The target is itaconyl-CoA hydratase from Sphingomonadaceae.

Target sequence: MSEVVYFEDVSVGDTIHFGPLSVSREEIIAFAAEYDPQPFHLSDEEAAATHFGSLSASGWQSTALFMKMFVAEMQKVQGRQEASLGAIGVDELRWLRPVRPGDTLRGMSEVIETKASRNRPEMGVVRTRVTMINQNDEPVMTMKPIALFRTRPA

Starting minibinder sequence: SNARMFMRMFMRMMFKAATGGDEETMKKYDALLDDVFDLAKKNGSDSSYAVSPDEWYDIWLKYFGR

All structures and binding changes here are computed predictions, not laboratory measurements.

## Step 1: Y49→L

Binder loop residue Y49 lies against target V90 and D91, hydrogen-bonding to the latter. Does Y49→L make a worse binder than the starting design, our first reference?

No, it is predicted to bind better and becomes the reference. L49 touches target G89 and D91, while binder S48 gains a hydrogen bond to the backbone of target I88. The smaller leucine may let the loop settle against this strand.

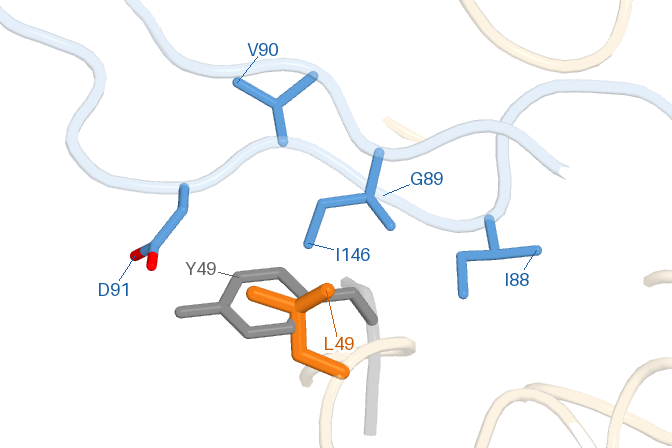
Y49→L beside target I88, G89, V90 and D91, with the old side chain gray, the new one orange and target residues blue. Throughout, dashed lines are the polar contacts of just the one model drawn; some don't hold up in repeat predictions, and the text doesn't count them.

## Step 2: A3→E

A3, in the binder's first helix, touches target W60. Does the binder attach better after A3→E?

No, predicted attachment is about as before, so the reference stays. E3 finds no steady partner, and binder A18 loses contact with target Q81, suggesting that neither alanine contact contributes much.

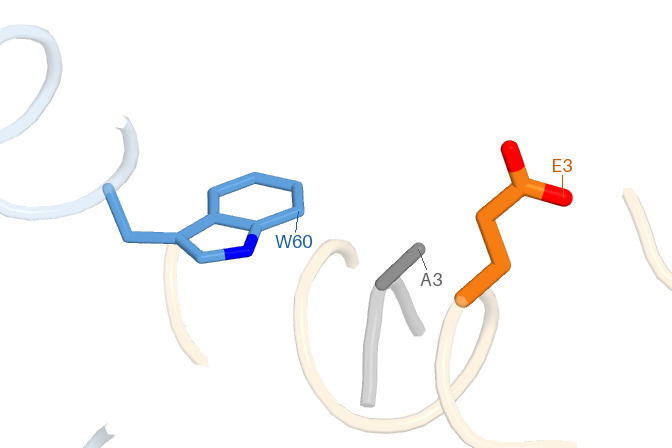
A3→E beside target W60.

## Step 3: P53→V

P53, in the binder's third helix, rests on target I88 and V125. Does P53→V weaken binding?

Yes, in the prediction it does, and proline stays. V53 touches target M123 and V125 but not I88, while binder D54 trades target S117 and R120 for N119. Proline's rigid ring probably helps position this helix.

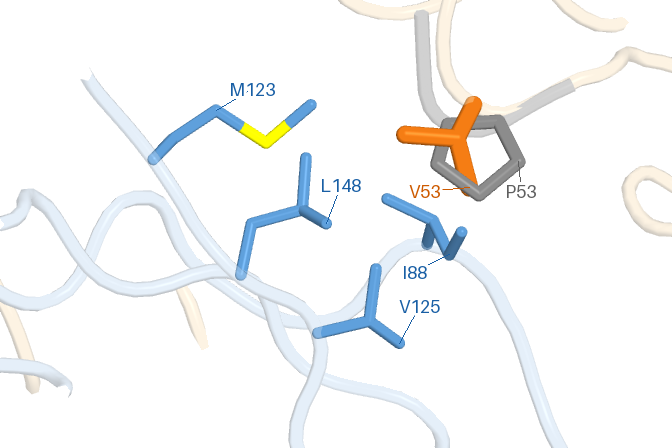
P53→V with target I88, M123, V125 and L148.

## Step 4: W56→H + W60→Y

In the binder's third helix, W56 contacts target L85, I88 and L148, and W60 contacts target L85. Would you agree that W56→H + W60→Y binds better than the reference?

The prediction agrees, and both mutations are kept. H56 retains only target I88, while Y60 keeps target L85 and adds a hydrogen bond to R150. That bond may outweigh the lost packing, though neither mutation is tested alone.

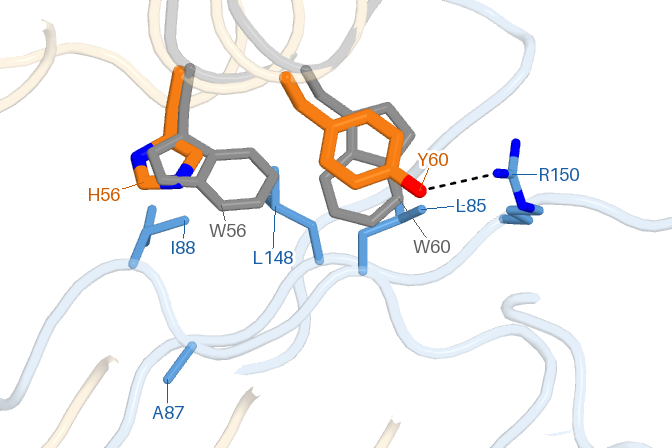
W56→H + W60→Y with target L85, I88, L148 and R150.

## Step 5: P53→G + Y57→W

Binder P53 sits on target I88 and V125. In the same helix, Y57 touches target L85, R120, E122 and M123, hydrogen-bonding to E122. What is P53→G + Y57→W likely to do to binding?

It is expected to diminish it greatly, and the pair is dropped. No reliable bound arrangement emerges. Glycine may loosen the helix and tryptophan may crowd the site, but their effects cannot be separated.

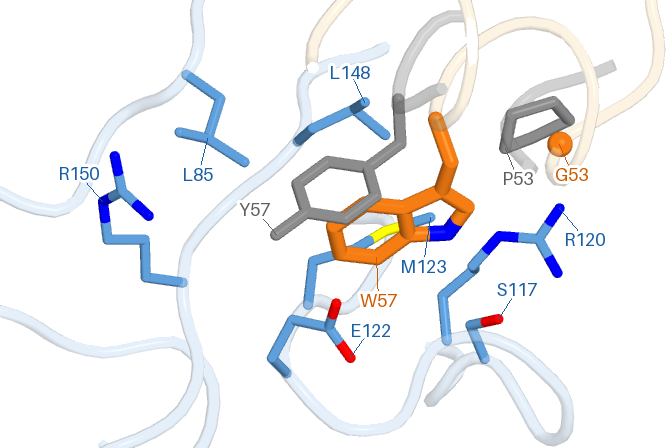
P53→G + Y57→W, overlaid on the earlier pose, near target L85, R120, E122 and M123.

## Step 6: S48→V + Y57→F

Binder S48 hydrogen-bonds to the backbone of target I88, and binder Y57 to target E122. Would you regret ordering S48→V + Y57→F?

Probably, since predicted binding is far worse, and the reference stands. The binder cannot be placed with confidence. Both side chains lose a hydroxyl, but this step cannot show which mutation matters.

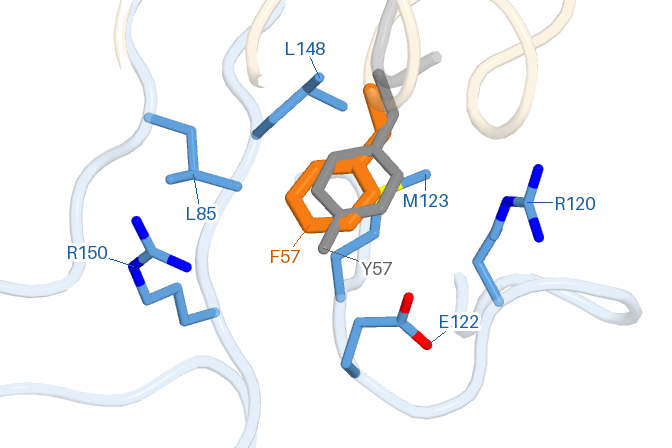
Y57→F with target L85, R120, E122 and M123.

## Step 7: S48→V

Now only binder S48 changes, the loop residue bonded to the backbone of target I88. Is the S48→V variant a worse binder than the reference?

Yes, it is predicted to bind far worse, so serine stays. The binding geometry is again uncertain, and this mutation alone could account for step 6. Valine cannot make the side-chain hydrogen bond, but the trouble may instead be its branched shape so near the target strand.

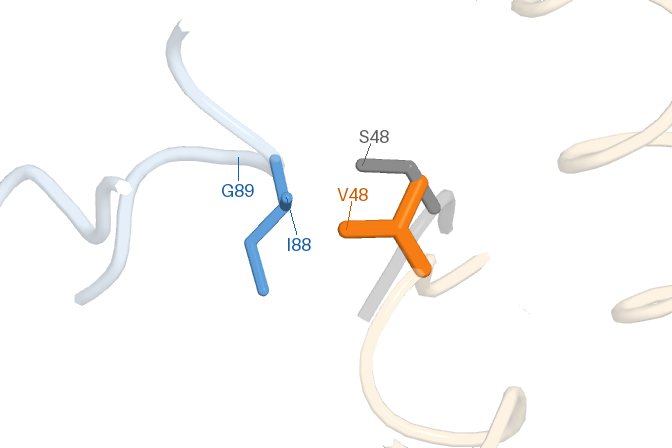
S48→V, overlaid on the earlier pose, beside target I88 and G89.

## Step 8: L49→M + Y57→N

Binder L49 now touches target G89, D91 and I146, while binder Y57 lies among target L85, R120, E122 and M123. Does the binder attach better after L49→M + Y57→N?

No, it is modelled as attaching far less well, and neither mutation is kept. There are no trustworthy contacts to inspect. Asparagine may be too short to replace tyrosine, though the flexible methionine could also contribute.

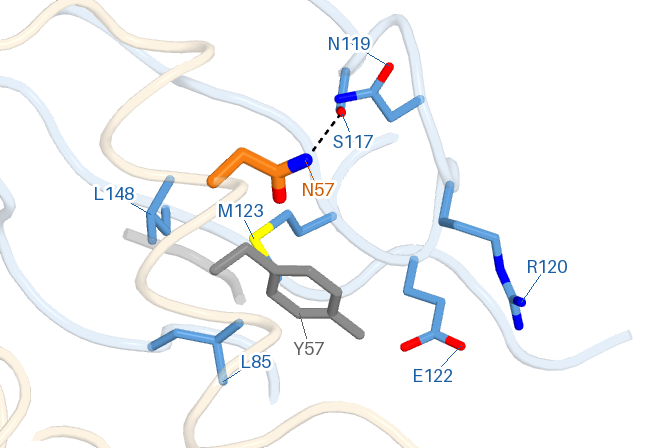
Y57→N with target L85, R120, E122 and M123.

## Step 9: F10→K + H56→F

F10, in the binder's first helix, contacts target M67 and V90, and binder H56 contacts target I88. Does F10→K + H56→F weaken binding?

Yes, predicted binding falls sharply, and the pair is discarded. No dependable complex is found. A charge among nonpolar residues is a plausible cause, but this pair does not isolate it.

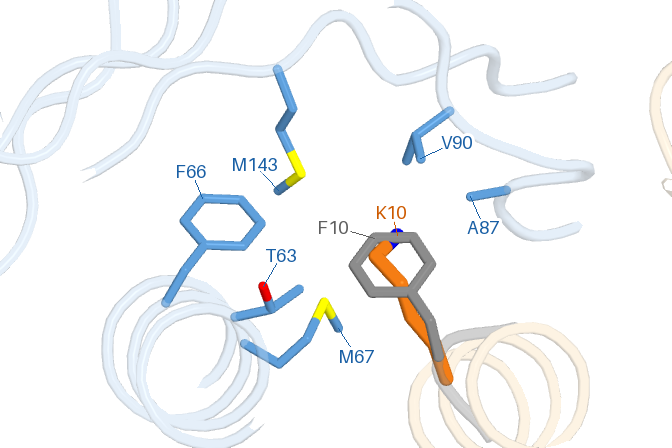
F10→K with target F66, M67, V90 and M143.

## Step 10: N2→M

N2, at the start of the binder's first helix, has no steady target contact. Would you agree that N2→M gives a better binder than the reference?

The prediction agrees, and M2 is carried forward. It lies against target W60, although binder M9 loses target Y35. Methionine's long nonpolar side chain probably suits the indole ring better than a short amide does.

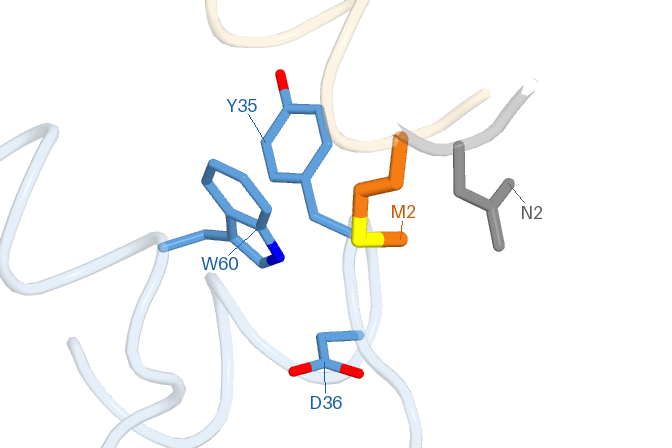
N2→M with target Y35, D36 and W60.

## Step 11: M14→F + L49→H + Y57→R

In the binder, first-helix M14 touches target F70 and A87, L49 touches target I88, G89, D91 and I146, and Y57 sits beside target R120 while bonding to E122. What is M14→F + L49→H + Y57→R likely to do?

It is expected to reduce binding greatly, and all three are dropped. The binder's placement is unresolved, so contacts offer no explanation. Added bulk at 14, polarity at 49 or repulsion from target R120 could each contribute.

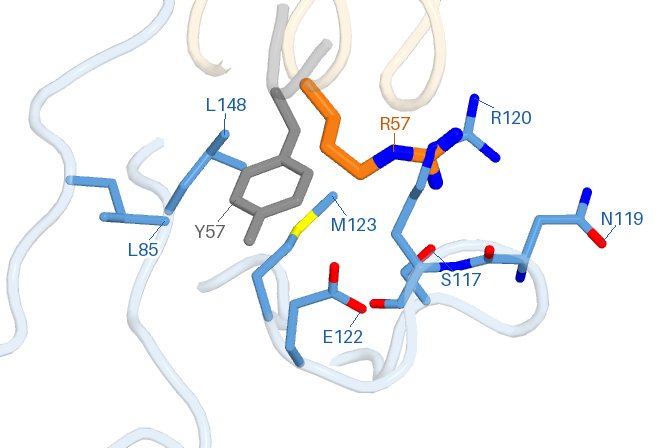
Y57→R, overlaid on the earlier pose, near target L85, R120, E122 and M123.

## Step 12: D22→S + A31→K + D38→A

Binder D22 lies in a loop, and A31 and D38 in the second helix, none steadily touching the target. Would you regret ordering D22→S + A31→K + D38→A?

No, computed binding improves, and this becomes the reference. The new residues make no steady target contacts either, and binder M7 loses target V90, so contacts do not explain the gain. Reduced negative charge or a steadier fold might.

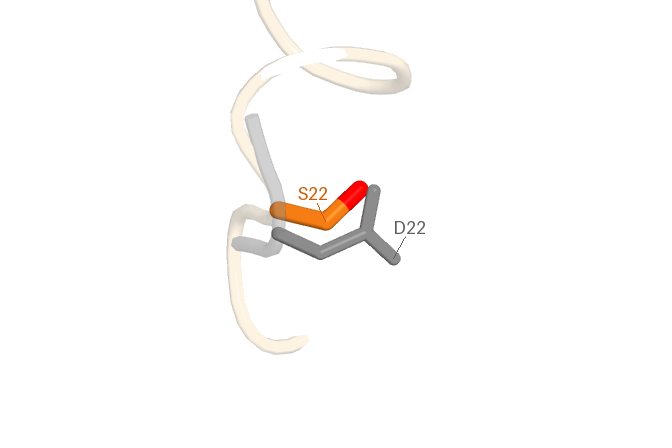
D22→S, with no target residue close enough to draw.

## Step 13: F10→K

Binder F10 now nestles among target F66, M67, A87, V90, M143 and P145. Does F10→K alone make a worse binder than the reference?

Yes, a far worse one by prediction, so phenylalanine stays. No convincing bound position emerges. Burying a charge in this hydrophobic pocket is probably costly, which supports the suspicion from step 9.

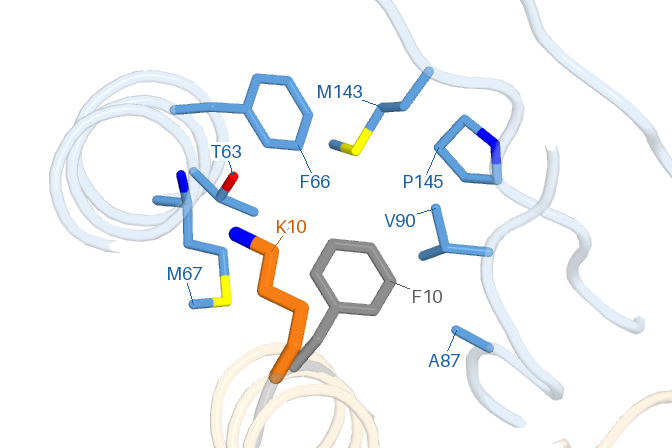
F10→K, overlaid on the earlier pose, among target F66, M67, V90, M143 and P145.

## Step 14: S48→P

Binder S48 still hydrogen-bonds to the backbone of target I88. Does the binder attach better after S48→P?

No, modelled attachment is about the same, and the reference is unchanged. P48 only grazes target I88 and G89, but binder F6 gains target T63 and A64, and binder M7 regains target V90. The hydrogen bond therefore seems replaceable, and proline may support a loop shape that valine disfavors.

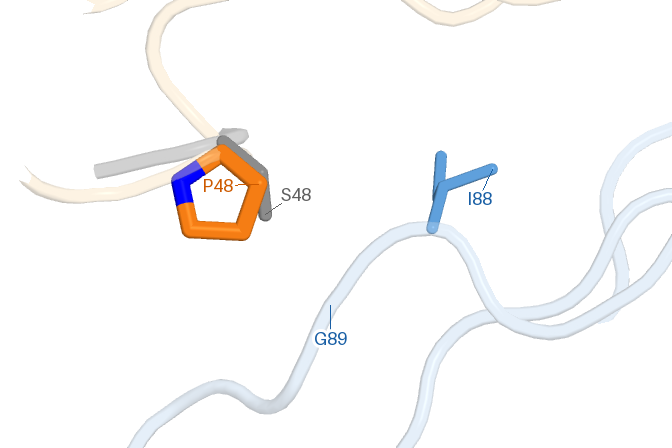
S48→P beside target I88 and G89.

## Step 15: A3→E

Binder A3 touches target W60, now alongside binder M2. Does A3→E weaken binding in this setting?

No, predicted binding looks unaffected, and alanine stays. E3 again makes no lasting contact, reinforcing the inference that this position contributes little.

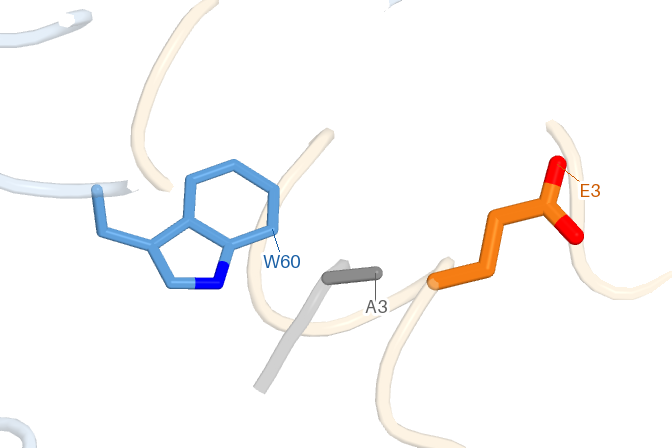
A3→E next to target W60.

## Step 16: Y57→L

Binder Y57 contacts target L85, R120 and M123 and hydrogen-bonds to E122. Would you agree that Y57→L binds better than the reference?

The prediction disagrees: it binds far worse, so tyrosine stays. L57 reaches only target M123 and L148. Binder F10, M11 and D54 also lose their packing against target P145, A87 and R120, respectively. Leucine probably lacks the reach and polar tip this site favors.

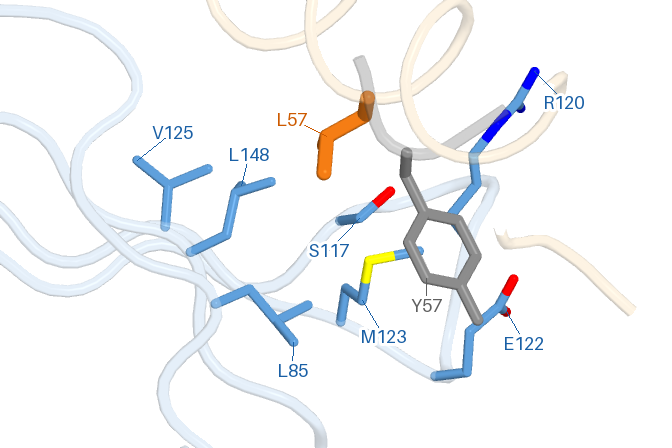
Y57→L with target L85, R120, E122, M123 and L148.

## Step 17: F10→L

Binder F10 occupies the pocket of target F66, M67, A87, V90, M143 and P145. What is F10→L likely to do to binding?

It is expected to diminish it, and is not kept. L10 touches only target M67 and V90. Binder M14 loses target F70, although binder M7 gains target V90 and binder L49 gains target I88. Leucine suits the pocket better than lysine but appears too small to fill it.

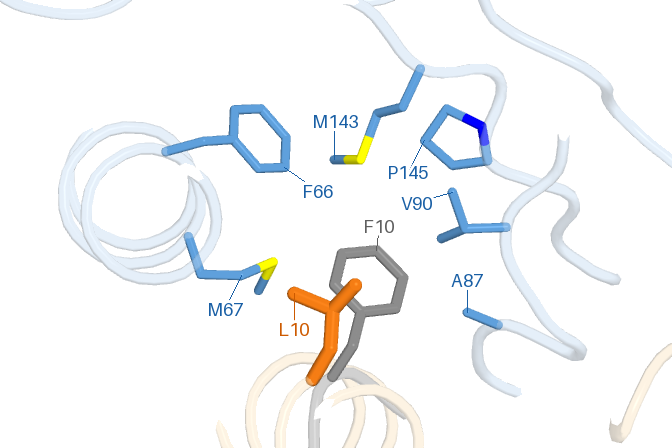
F10→L among target F66, M67, A87, V90, M143 and P145.

## What the target wants

The best design comes from step 12 and is predicted to bind far better than the start, with a confidently modelled interface. It carries N2→M + D22→S + A31→K + D38→A + Y49→L + W56→H + W60→Y.

Final sequence: SMARMFMRMFMRMMFKAATGGSEETMKKYDKLLDDVFALAKKNGSDSSLAVSPDEHYDIYLKYFGR

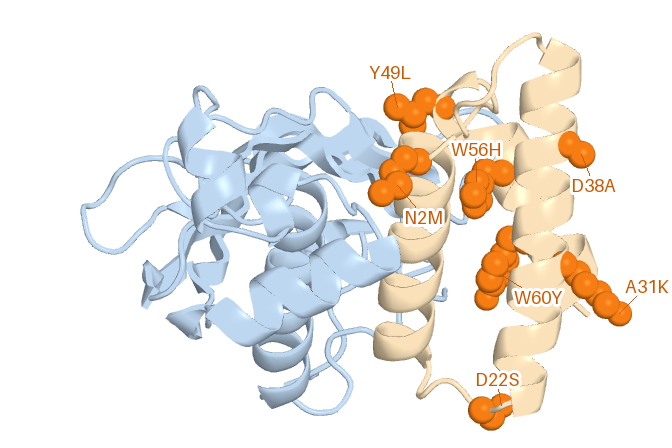
The final complex, with the target pale blue, the binder pale orange and side chains that differ from the start as orange spheres.

On the binder's first helix, the predictions favor nonpolar side chains: phenylalanine at 10 to fill the pocket around target F66, M67 and M143, and methionine at 2 against target W60. In the loop along target I88 to D91, they favor leucine over tyrosine at 49, and serine or proline at 48.

On the third helix, they favor proline at 53 and tyrosine at 57, which combines packing with a hydrogen bond to target E122. Binder H56 and Y60, the latter bonding to target R150, are favored as a pair, and binder S22, K31 and A38 as a group away from the interface. The predictions argue against lysine or leucine at 10, valine at 48 or 53, and leucine at 57.